# Shaping a nanobody against an algal ferroxidase

The starting design is a 120-residue nanobody that sits against the strands and adjoining loops of a ferroxidase from Chlorophyta, possibly one domain of the full protein.

Target sequence: MESVSEKMEAYVEENDVEGGDVEYSQGVLTVRLGPKGTFVVNKQTPNRQIWLSSPVSGPFRFDFASGRWVYHRDGRDLVRQLEEEVGGLVGAPLRLD

Starting nanobody: QVQLQESGGGLVQAGGSLRLSCAASGSSSRVLFRGWYRQAPGKQRELLASIDLDGSRFYADSVKDRFTISRDNAKNTVYLQINSLKPEDTAVYYCNSAELDSSGNYDEYWGQGTQVTVSS

The two are predicted to dock like this:
């Protein structure tokens, strides 16, 4: 989560995202893209899950499996989904790995 | 626990309008996402519109020119104005809420749905 936070902060600054702000506190990562929306990524330590609230696709729960955070229905990867959705909204490539 | 109650559905002629409401009650903490979805028979539930914790709104391409989401924080209610209705808009409309409670738990809540039927 800290690595994702650092990369997301650099990305928002590099692309001069209007209203952009990245905050990470107590397991909650908040990525504000101004009028484009706000993503919240929350680590649920007791359940070993990460929860995503995406302004474009809604809420998801990801489970830890084989070193990755995966969605049980289709195996999608949390990091990949963030790259696709944030990158799509900003219009610039995002790499979090 | 948060409870969501949709209202405002019904039968309407093509070209008509409805305003759907989603009132939330019960214990609440930090609301991260409020959304409107619909599900027609035999189809998957689809996200139509949402409003995030900072008030930014999203619309699916299929409805972005006809639907408007809004929020009244004093009433803890989210609205969906649905205009220029077409028969293909016939579905059960659901609202949801994604929230972060004071213990750091992420909770998702759904209403029971309201039927919208558009006649030609």
């Amino acid at each position: 989560m800290e690595s994702v936070s650092e990369k997301m902060e650099a990305y928002v600054e590099e692309n001069d995202v209007e209203g952009g702000d990245v905050e990470y506190s107590q397991g909650v990562l908040t990525v504000r893209l101004g009028p484009k929306g706000t993503f919240v990524v929350n680590k649920q330590t007791p359940n070993r899950q990460i929860w995503l609230s995406s302004p474009v696709s809604g809420p998801f729960r990801f489970d830890f499996a084989s070193g990755r955070w995966v969605y049980h229905r289709d195996g999608r990867d949390l990091v990949r989904q963030l790259e696709e959705e944030v990158g799509g909204l900003v219009g610039a490539p995002l790499r979090l790995d | 626990q948060v409870q969501l109650q949709e209202s405002g559905g019904g039968l309407v002629q093509a070209g008509g309008s409805l305003r759907l409401s989603c009132a939330a009650s019960g214990s609440s903490s930090r609301v991260l996402f409020r959304g409107w979805y619909r599900q027609a028979p035999g189809k998957q539930r689809e996200l139509l519109a949402s409003i995030d914790l900072d008030g930014s709104r999203f619309y699916a391409d299929s409805v972005k020119d006809r639907f408007t989401i809004s929020r009244d924080n004093a009433k803890n209610t989210v609205y969906l104005q649905i205009n220029s209705l077409k028969p293909e808009d016939t579905a059960v409309y659901y609202c949801n809420s994604a929230e972060l409670d004071s213990s750091g738990n992420y909770d998702e809540y759904w209403g029971q749905g309201t039927q919208v039927t558009v006649s030609s």

Residues are numbered sequentially along each chain, not by an antibody scheme. Every structure here is a computed model, and every binding outcome is a prediction drawn from such models, not a measurement.

In the binder's CDR1, L32 rests on target V40 and S53, and F33 on target S54, G58 and P59. CDR2 supplies hydrogen bonds from S50, D52, D54 and S56, along with a salt bridge between D54 and target R32. In CDR3, the G104 backbone hydrogen-bonds to target N42 and Q44, while Y106 lies across target W51, S53 and P59. All substitutions are in the binder, and each variant is made from the best design so far.

## F58L

F58L in CDR2 leaves predicted binding about the same. Phenylalanine packs against target V56, and leucine touches both V56 and P55, suggesting that either hydrophobic side chain can cover this loop. F58 stays.

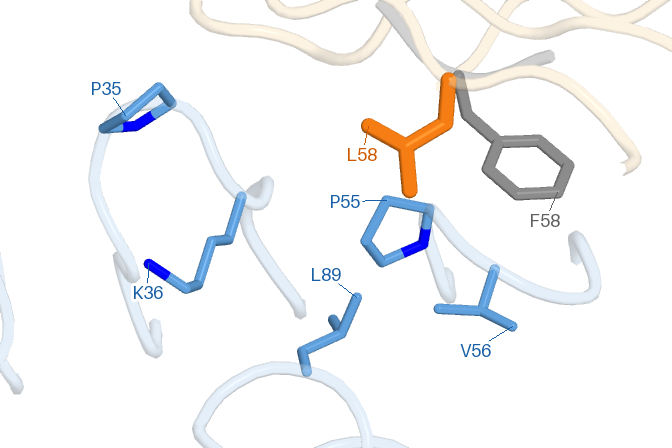
F58L near target P55 and V56, with the old side chain gray, the new one orange and target residues blue. Only one of the repeated predictions is pictured each time, with dashes for its possible hydrogen bonds; a bond that most other predictions lack is treated as absent in the text.

## S50G and D52E

Pairing S50G with D52E in CDR2 gives a far poorer predicted binder, with no reliable pose. Binder S50 and D52 hydrogen-bond to the backbone of target P55 and T38, respectively. Glycine lacks the hydroxyl and glutamate may overreach, though either could be responsible. Neither is kept.

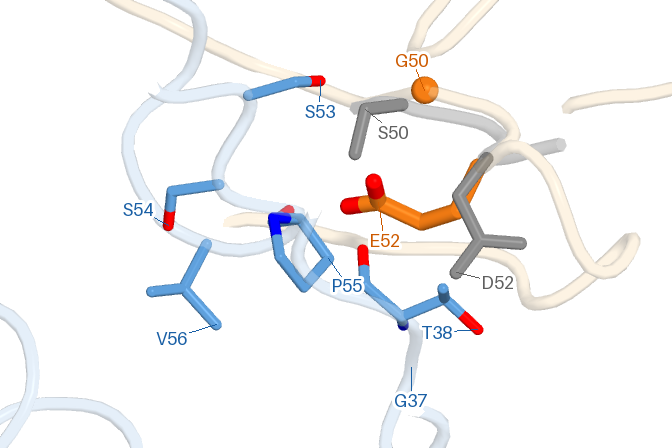
S50G and D52E laid onto the earlier design's pose, near target T38 and P55.

## F33H

F33H in CDR1 is predicted to weaken binding greatly, and the model cannot place the variant confidently. Phenylalanine covers target S54, G58 and P59. Histidine is also aromatic, but probably too small and polar to pack as well here. F33 stays.

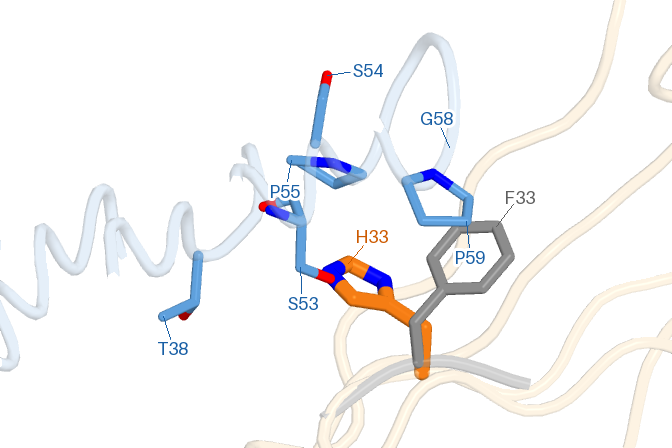
F33H laid onto the earlier design's pose, beside target S54, G58 and P59.

## F33T and Y106Q

With F33T and Y106Q, the design ranks far lower and has no dependable pose. The original rings both touch target P59, and Y106 also covers target W51 and S53. Two smaller polar side chains plausibly leave this surface poorly covered. Both substitutions are dropped.

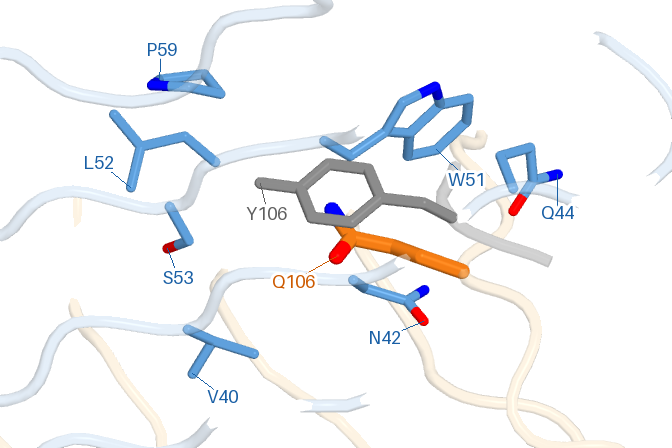
Y106Q near target W51, L52, S53 and P59.

## S56N and G104F

S56N and G104F together are predicted to strengthen binding. In CDR2, asparagine keeps serine's hydrogen bond to the target G34 backbone and adds packing on target P35 and G37. In CDR3, phenylalanine reaches target Q26 while preserving the backbone bonds to target N42 and Q44. Either added surface could explain the gain, and both substitutions carry forward.

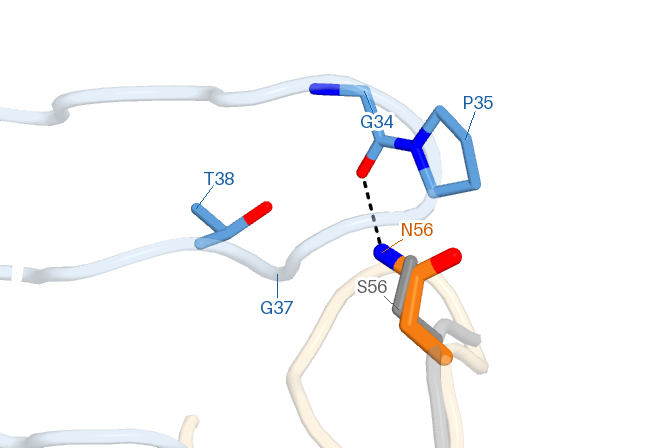
S56N beside target G34, P35 and G37.

## S50T

The S50T variant ranks lower. Threonine keeps the hydrogen bond to the target P55 backbone and also packs on that proline, but binder L32 loses contact with target S53. The extra methyl group may nudge a closely fitted interface apart, so serine remains.

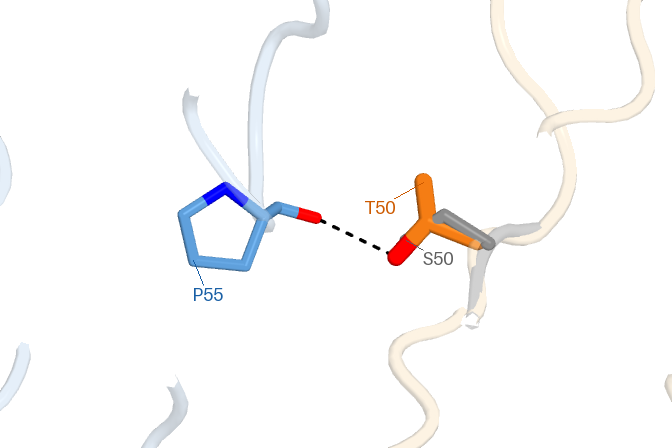
S50T next to target P55.

## F104Y

F104Y makes little difference to predicted binding. Tyrosine retains the packing and backbone bonds of F104, adding a hydrogen bond to target Q26 and contact with target V28. The new bond may merely replace one with water. The best design so far keeps F104.

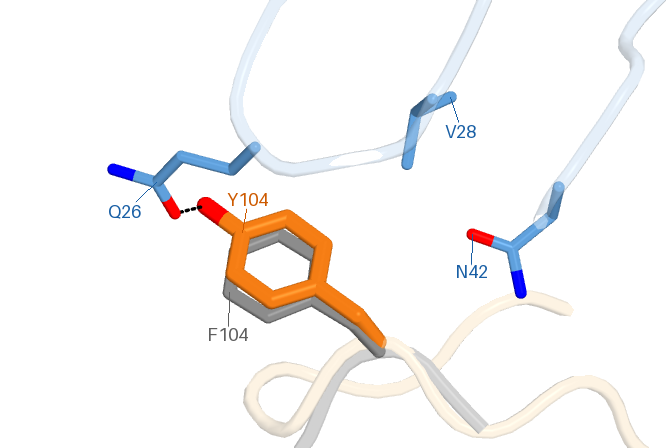
F104Y near target Q26, V28 and N42.

## D54A and N56R

Combining D54A and N56R makes the design far less likely to bind, by the model, and leaves its pose uncertain. Alanine cannot form the salt bridge to target R32 or the hydrogen bond to target T38. Arginine, replacing a compact fit against target G34, P35 and G37, also brings positive charge toward a region bearing R32 and K36. Both are discarded.

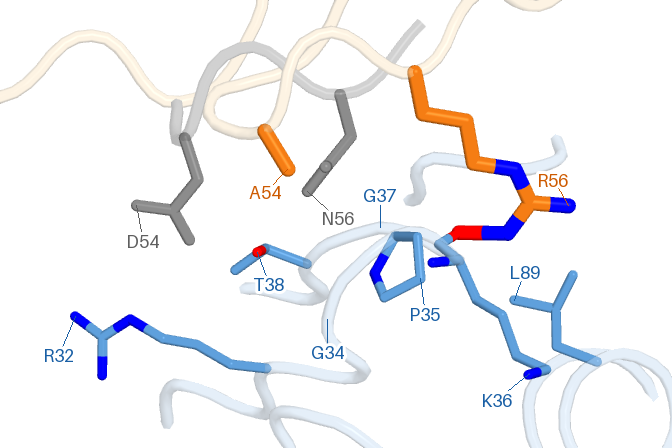
D54A and N56R near target R32, G34, P35, K36 and T38.

## N105Y and Y106M

N105Y with Y106M in CDR3 produces a better predicted binder. Where asparagine only grazes target Q44, tyrosine packs on Q44 and P46. Methionine gives up Y106's contact with target P59 and hydrogen bond to target L52, but still covers target W51, L52 and S53 and reaches V40 and N42. Its flexibility may help it settle across the strands.

The M106 backbone now bonds to target N42 and Q44, while binder F104 loses its bond to Q44 and binder D52 gains packing on target P55. The substitutions share the credit and carry forward together.

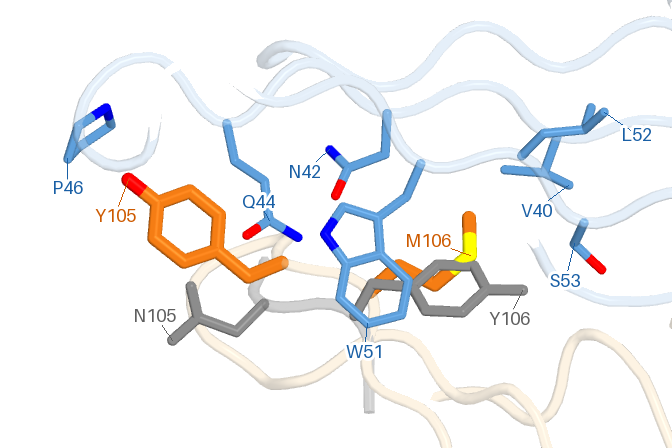
N105Y and Y106M among target V40, N42, Q44, P46 and W51.

## F104G and Y105N

Restoring two starting residues with F104G and Y105N is predicted to weaken binding. Contacts with target Q26 and P46 disappear, and binder M106 loses its packing on target V40 and N42 and its backbone bond to N42. The rings may therefore help seat the whole loop, though their separate roles are unresolved. Both are retained.

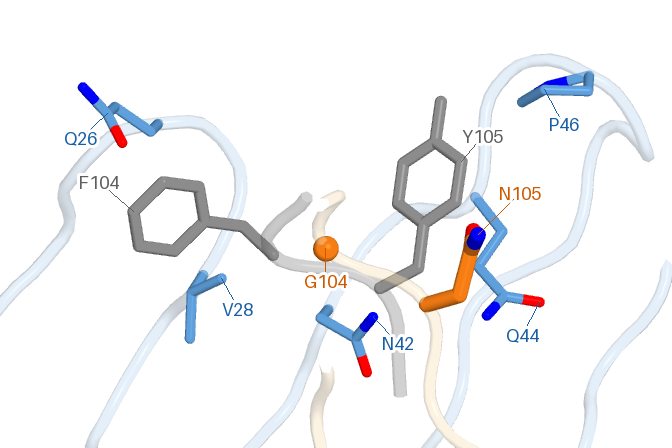
F104G and Y105N near target Q26, Q44 and P46.

## F58G

F58G ranks lower than the best design so far, in which F58 now spans target K36, G37, P55 and V56. Glycine makes no lasting contact. Binder F33 and D52 also lose target P55, and binder M106 loses target V40. Given the earlier tolerance of leucine, hydrophobic bulk seems to be what counts. F58 stays.

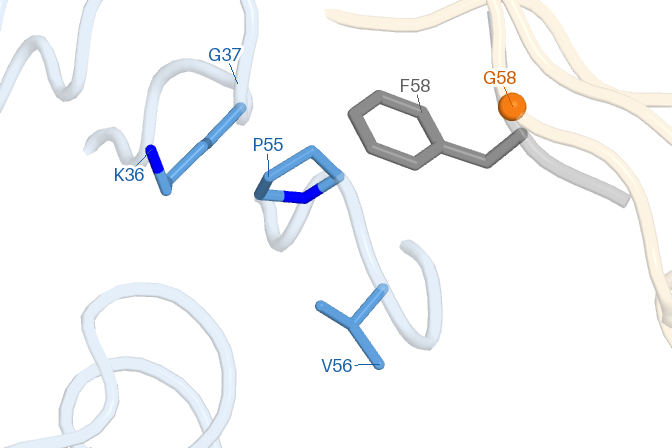
F58G beside target K36, G37, P55 and V56.

## E108V

With E108V in CDR3, the design is more likely to bind, by the model. Glutamate and valine both pack on target W51 and P59, so the contacts alone do not explain the gain. Valine plausibly avoids the cost of stripping water from a charged group beside these nonpolar rings. It carries forward.

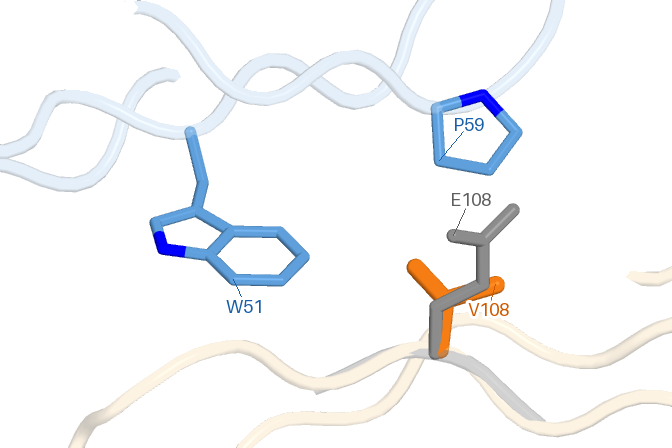
E108V against target W51 and P59.

## D54P and Y105H

D54P with Y105H gives a poorer predicted binder. Proline touches target T38 but loses the hydrogen bond to it and the salt bridge to target R32. Histidine keeps target Q44 but no longer reaches P46. Binder L53 also loses target T38 and V40, and binder N56 loses target G37, suggesting that CDR2 shifts. Neither substitution is adopted.

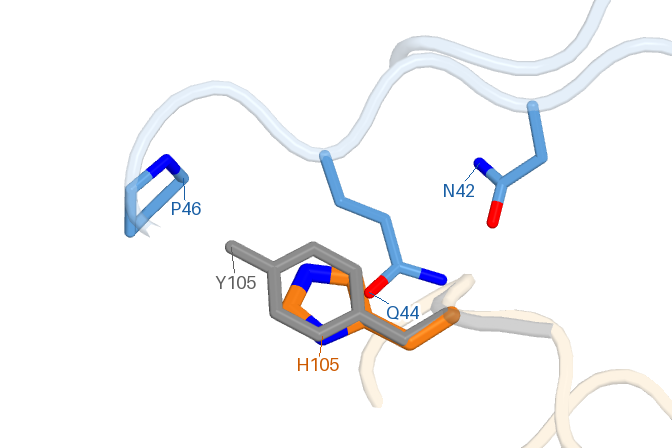
Y105H near target N42, Q44 and P46.

## L53M and D54Q

The variant carrying L53M and D54Q ranks lower. Leucine covers target T38 and V40, whereas methionine touches only T38. Glutamine rests against target R32 without aspartate's salt bridge or its hydrogen bond to T38, and binder N56 loses target G37. Lost packing and lost charge pairing may both contribute, and the pair is rejected.

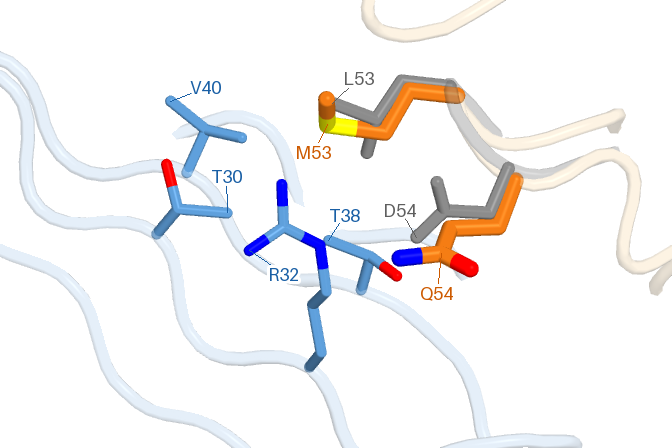
L53M and D54Q near target R32, T38 and V40.

## F33L and L53Y

F33L and L53Y are predicted to weaken binding sharply. Of phenylalanine's contacts with target S54, P55, G58 and P59, leucine keeps only P55. Tyrosine finds no stable contact where L53 covered target T38 and V40. Binder L32 loses target S53, and binder D54 loses its packing on target R32 and its bond to T38. Shape appears to matter alongside hydrophobicity, and neither change is kept.

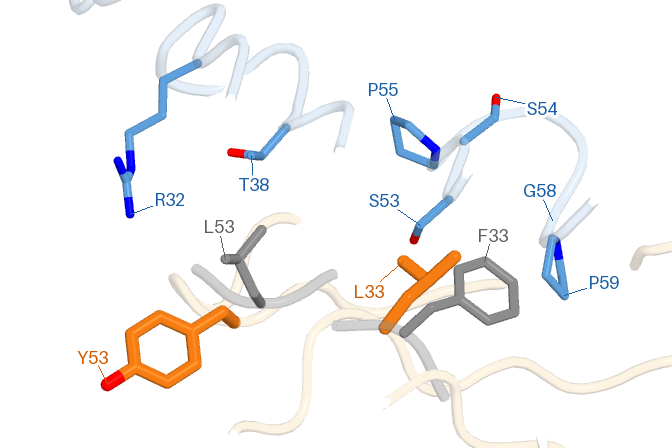
F33L and L53Y near target T38, S54, P55, G58 and P59.

## D54W

D54W alone makes a much poorer predicted binder, for which no trustworthy pose emerges. A bulky neutral ring replaces the small carboxylate that engages target R32 and T38. Lost charge pairing and crowding are both plausible causes. D54 stays.

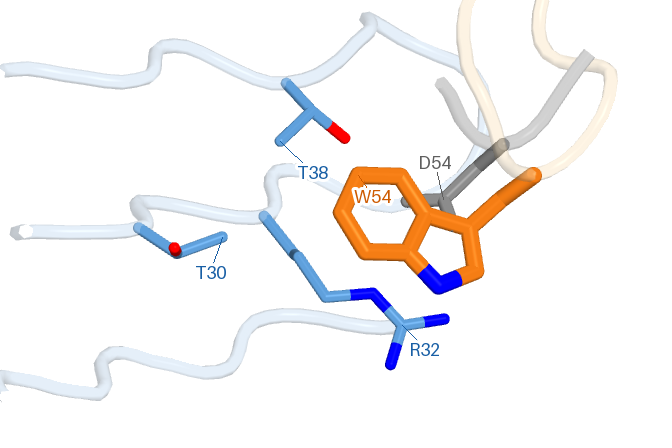
D54W beside target T30, R32 and T38.

## D54N and F58S

Together, D54N and F58S rank far lower. Asparagine keeps the hydrogen bond to target T38 but cannot form the salt bridge with target R32. Serine only brushes target P55, giving up phenylalanine's broad coverage, and binder M106 loses packing on target V40 and N42. Either substitution could contribute, and both are dropped.

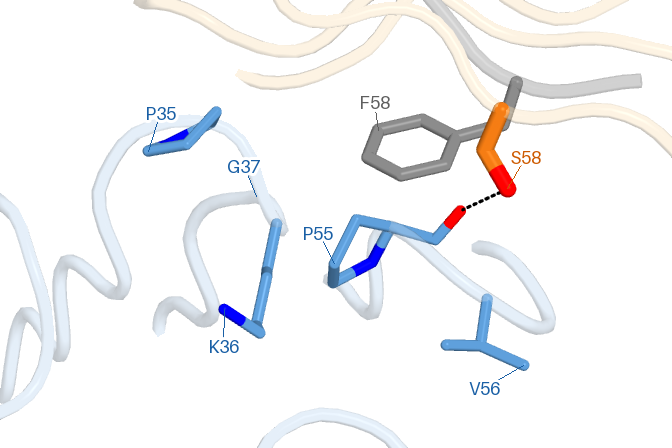
F58S near target K36, G37, P55 and V56.

## R30K and D52S

R30K with D52S is far less likely to bind, by the model. Neither arginine nor lysine at CDR1 position 30 holds a consistent target contact. Serine still touches target P55 but loses aspartate's bond to the target T38 backbone. Binder L53 loses target V40, and binder F58 loses target K36 and G37. These losses point toward D52S without isolating it, and neither change is kept.

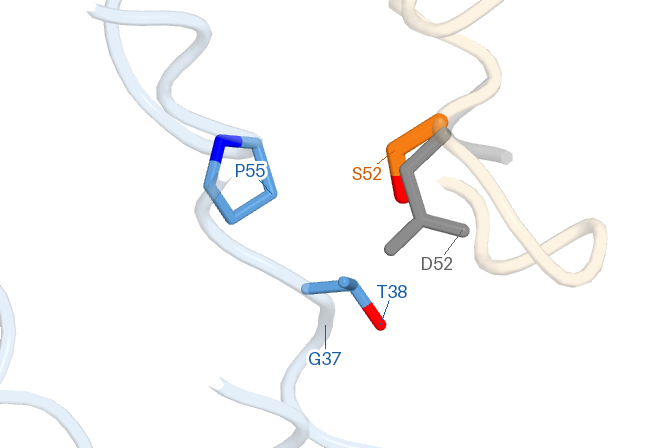
D52S near target G37, T38 and P55.

## The resulting design

The best design overall carries S56N, G104F, N105Y, Y106M and E108V. It ranks far higher than the start, and its interface is predicted with confidence.

Final nanobody: QVQLQESGGGLVQAGGSLRLSCAASGSSSRVLFRGWYRQAPGKQRELLASIDLDGNRFYADSVKDRFTISRDNAKNTVYLQINSLKPEDTAVYYCNSAELDSSFYMDVYWGQGTQVTVSS

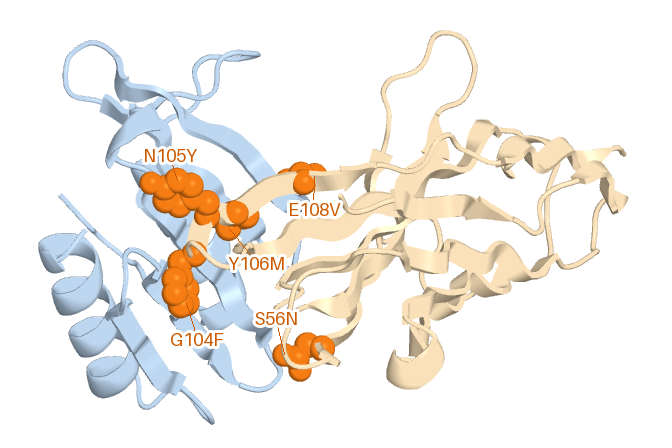
The whole final complex, with the target pale blue, the binder pale orange and side chains that differ from the start as orange spheres.

## What this target wants from a binder

The predictions favor phenylalanine at binder position 33, over target S54, P55, G58 and P59, and a substantial hydrophobic side chain at 58, against target P55 and V56. In the rest of CDR2 they favor a close fit: S50 and D52 bonding to target backbone, L53 covering target T38 and V40, D54 pairing with target R32, and N56 lying along target G34 to G37.

In CDR3, the models favor broad, uncharged packing: phenylalanine or tyrosine at 104 against target Q26, tyrosine at 105 over target Q44 and P46, methionine at 106 across the strands, and valine at 108 beside target W51 and P59. Of the adopted substitutions, only E108V shows its predicted benefit in isolation.

The predictions argue against smaller or more polar residues at 33, stripping the side chain from 58, and adding bulk at 50. Every variant replacing D52 or D54 also ranks lower, although most carry a second change. Extra contacts alone do not ensure better predicted binding, especially when they come at a neighbor's expense.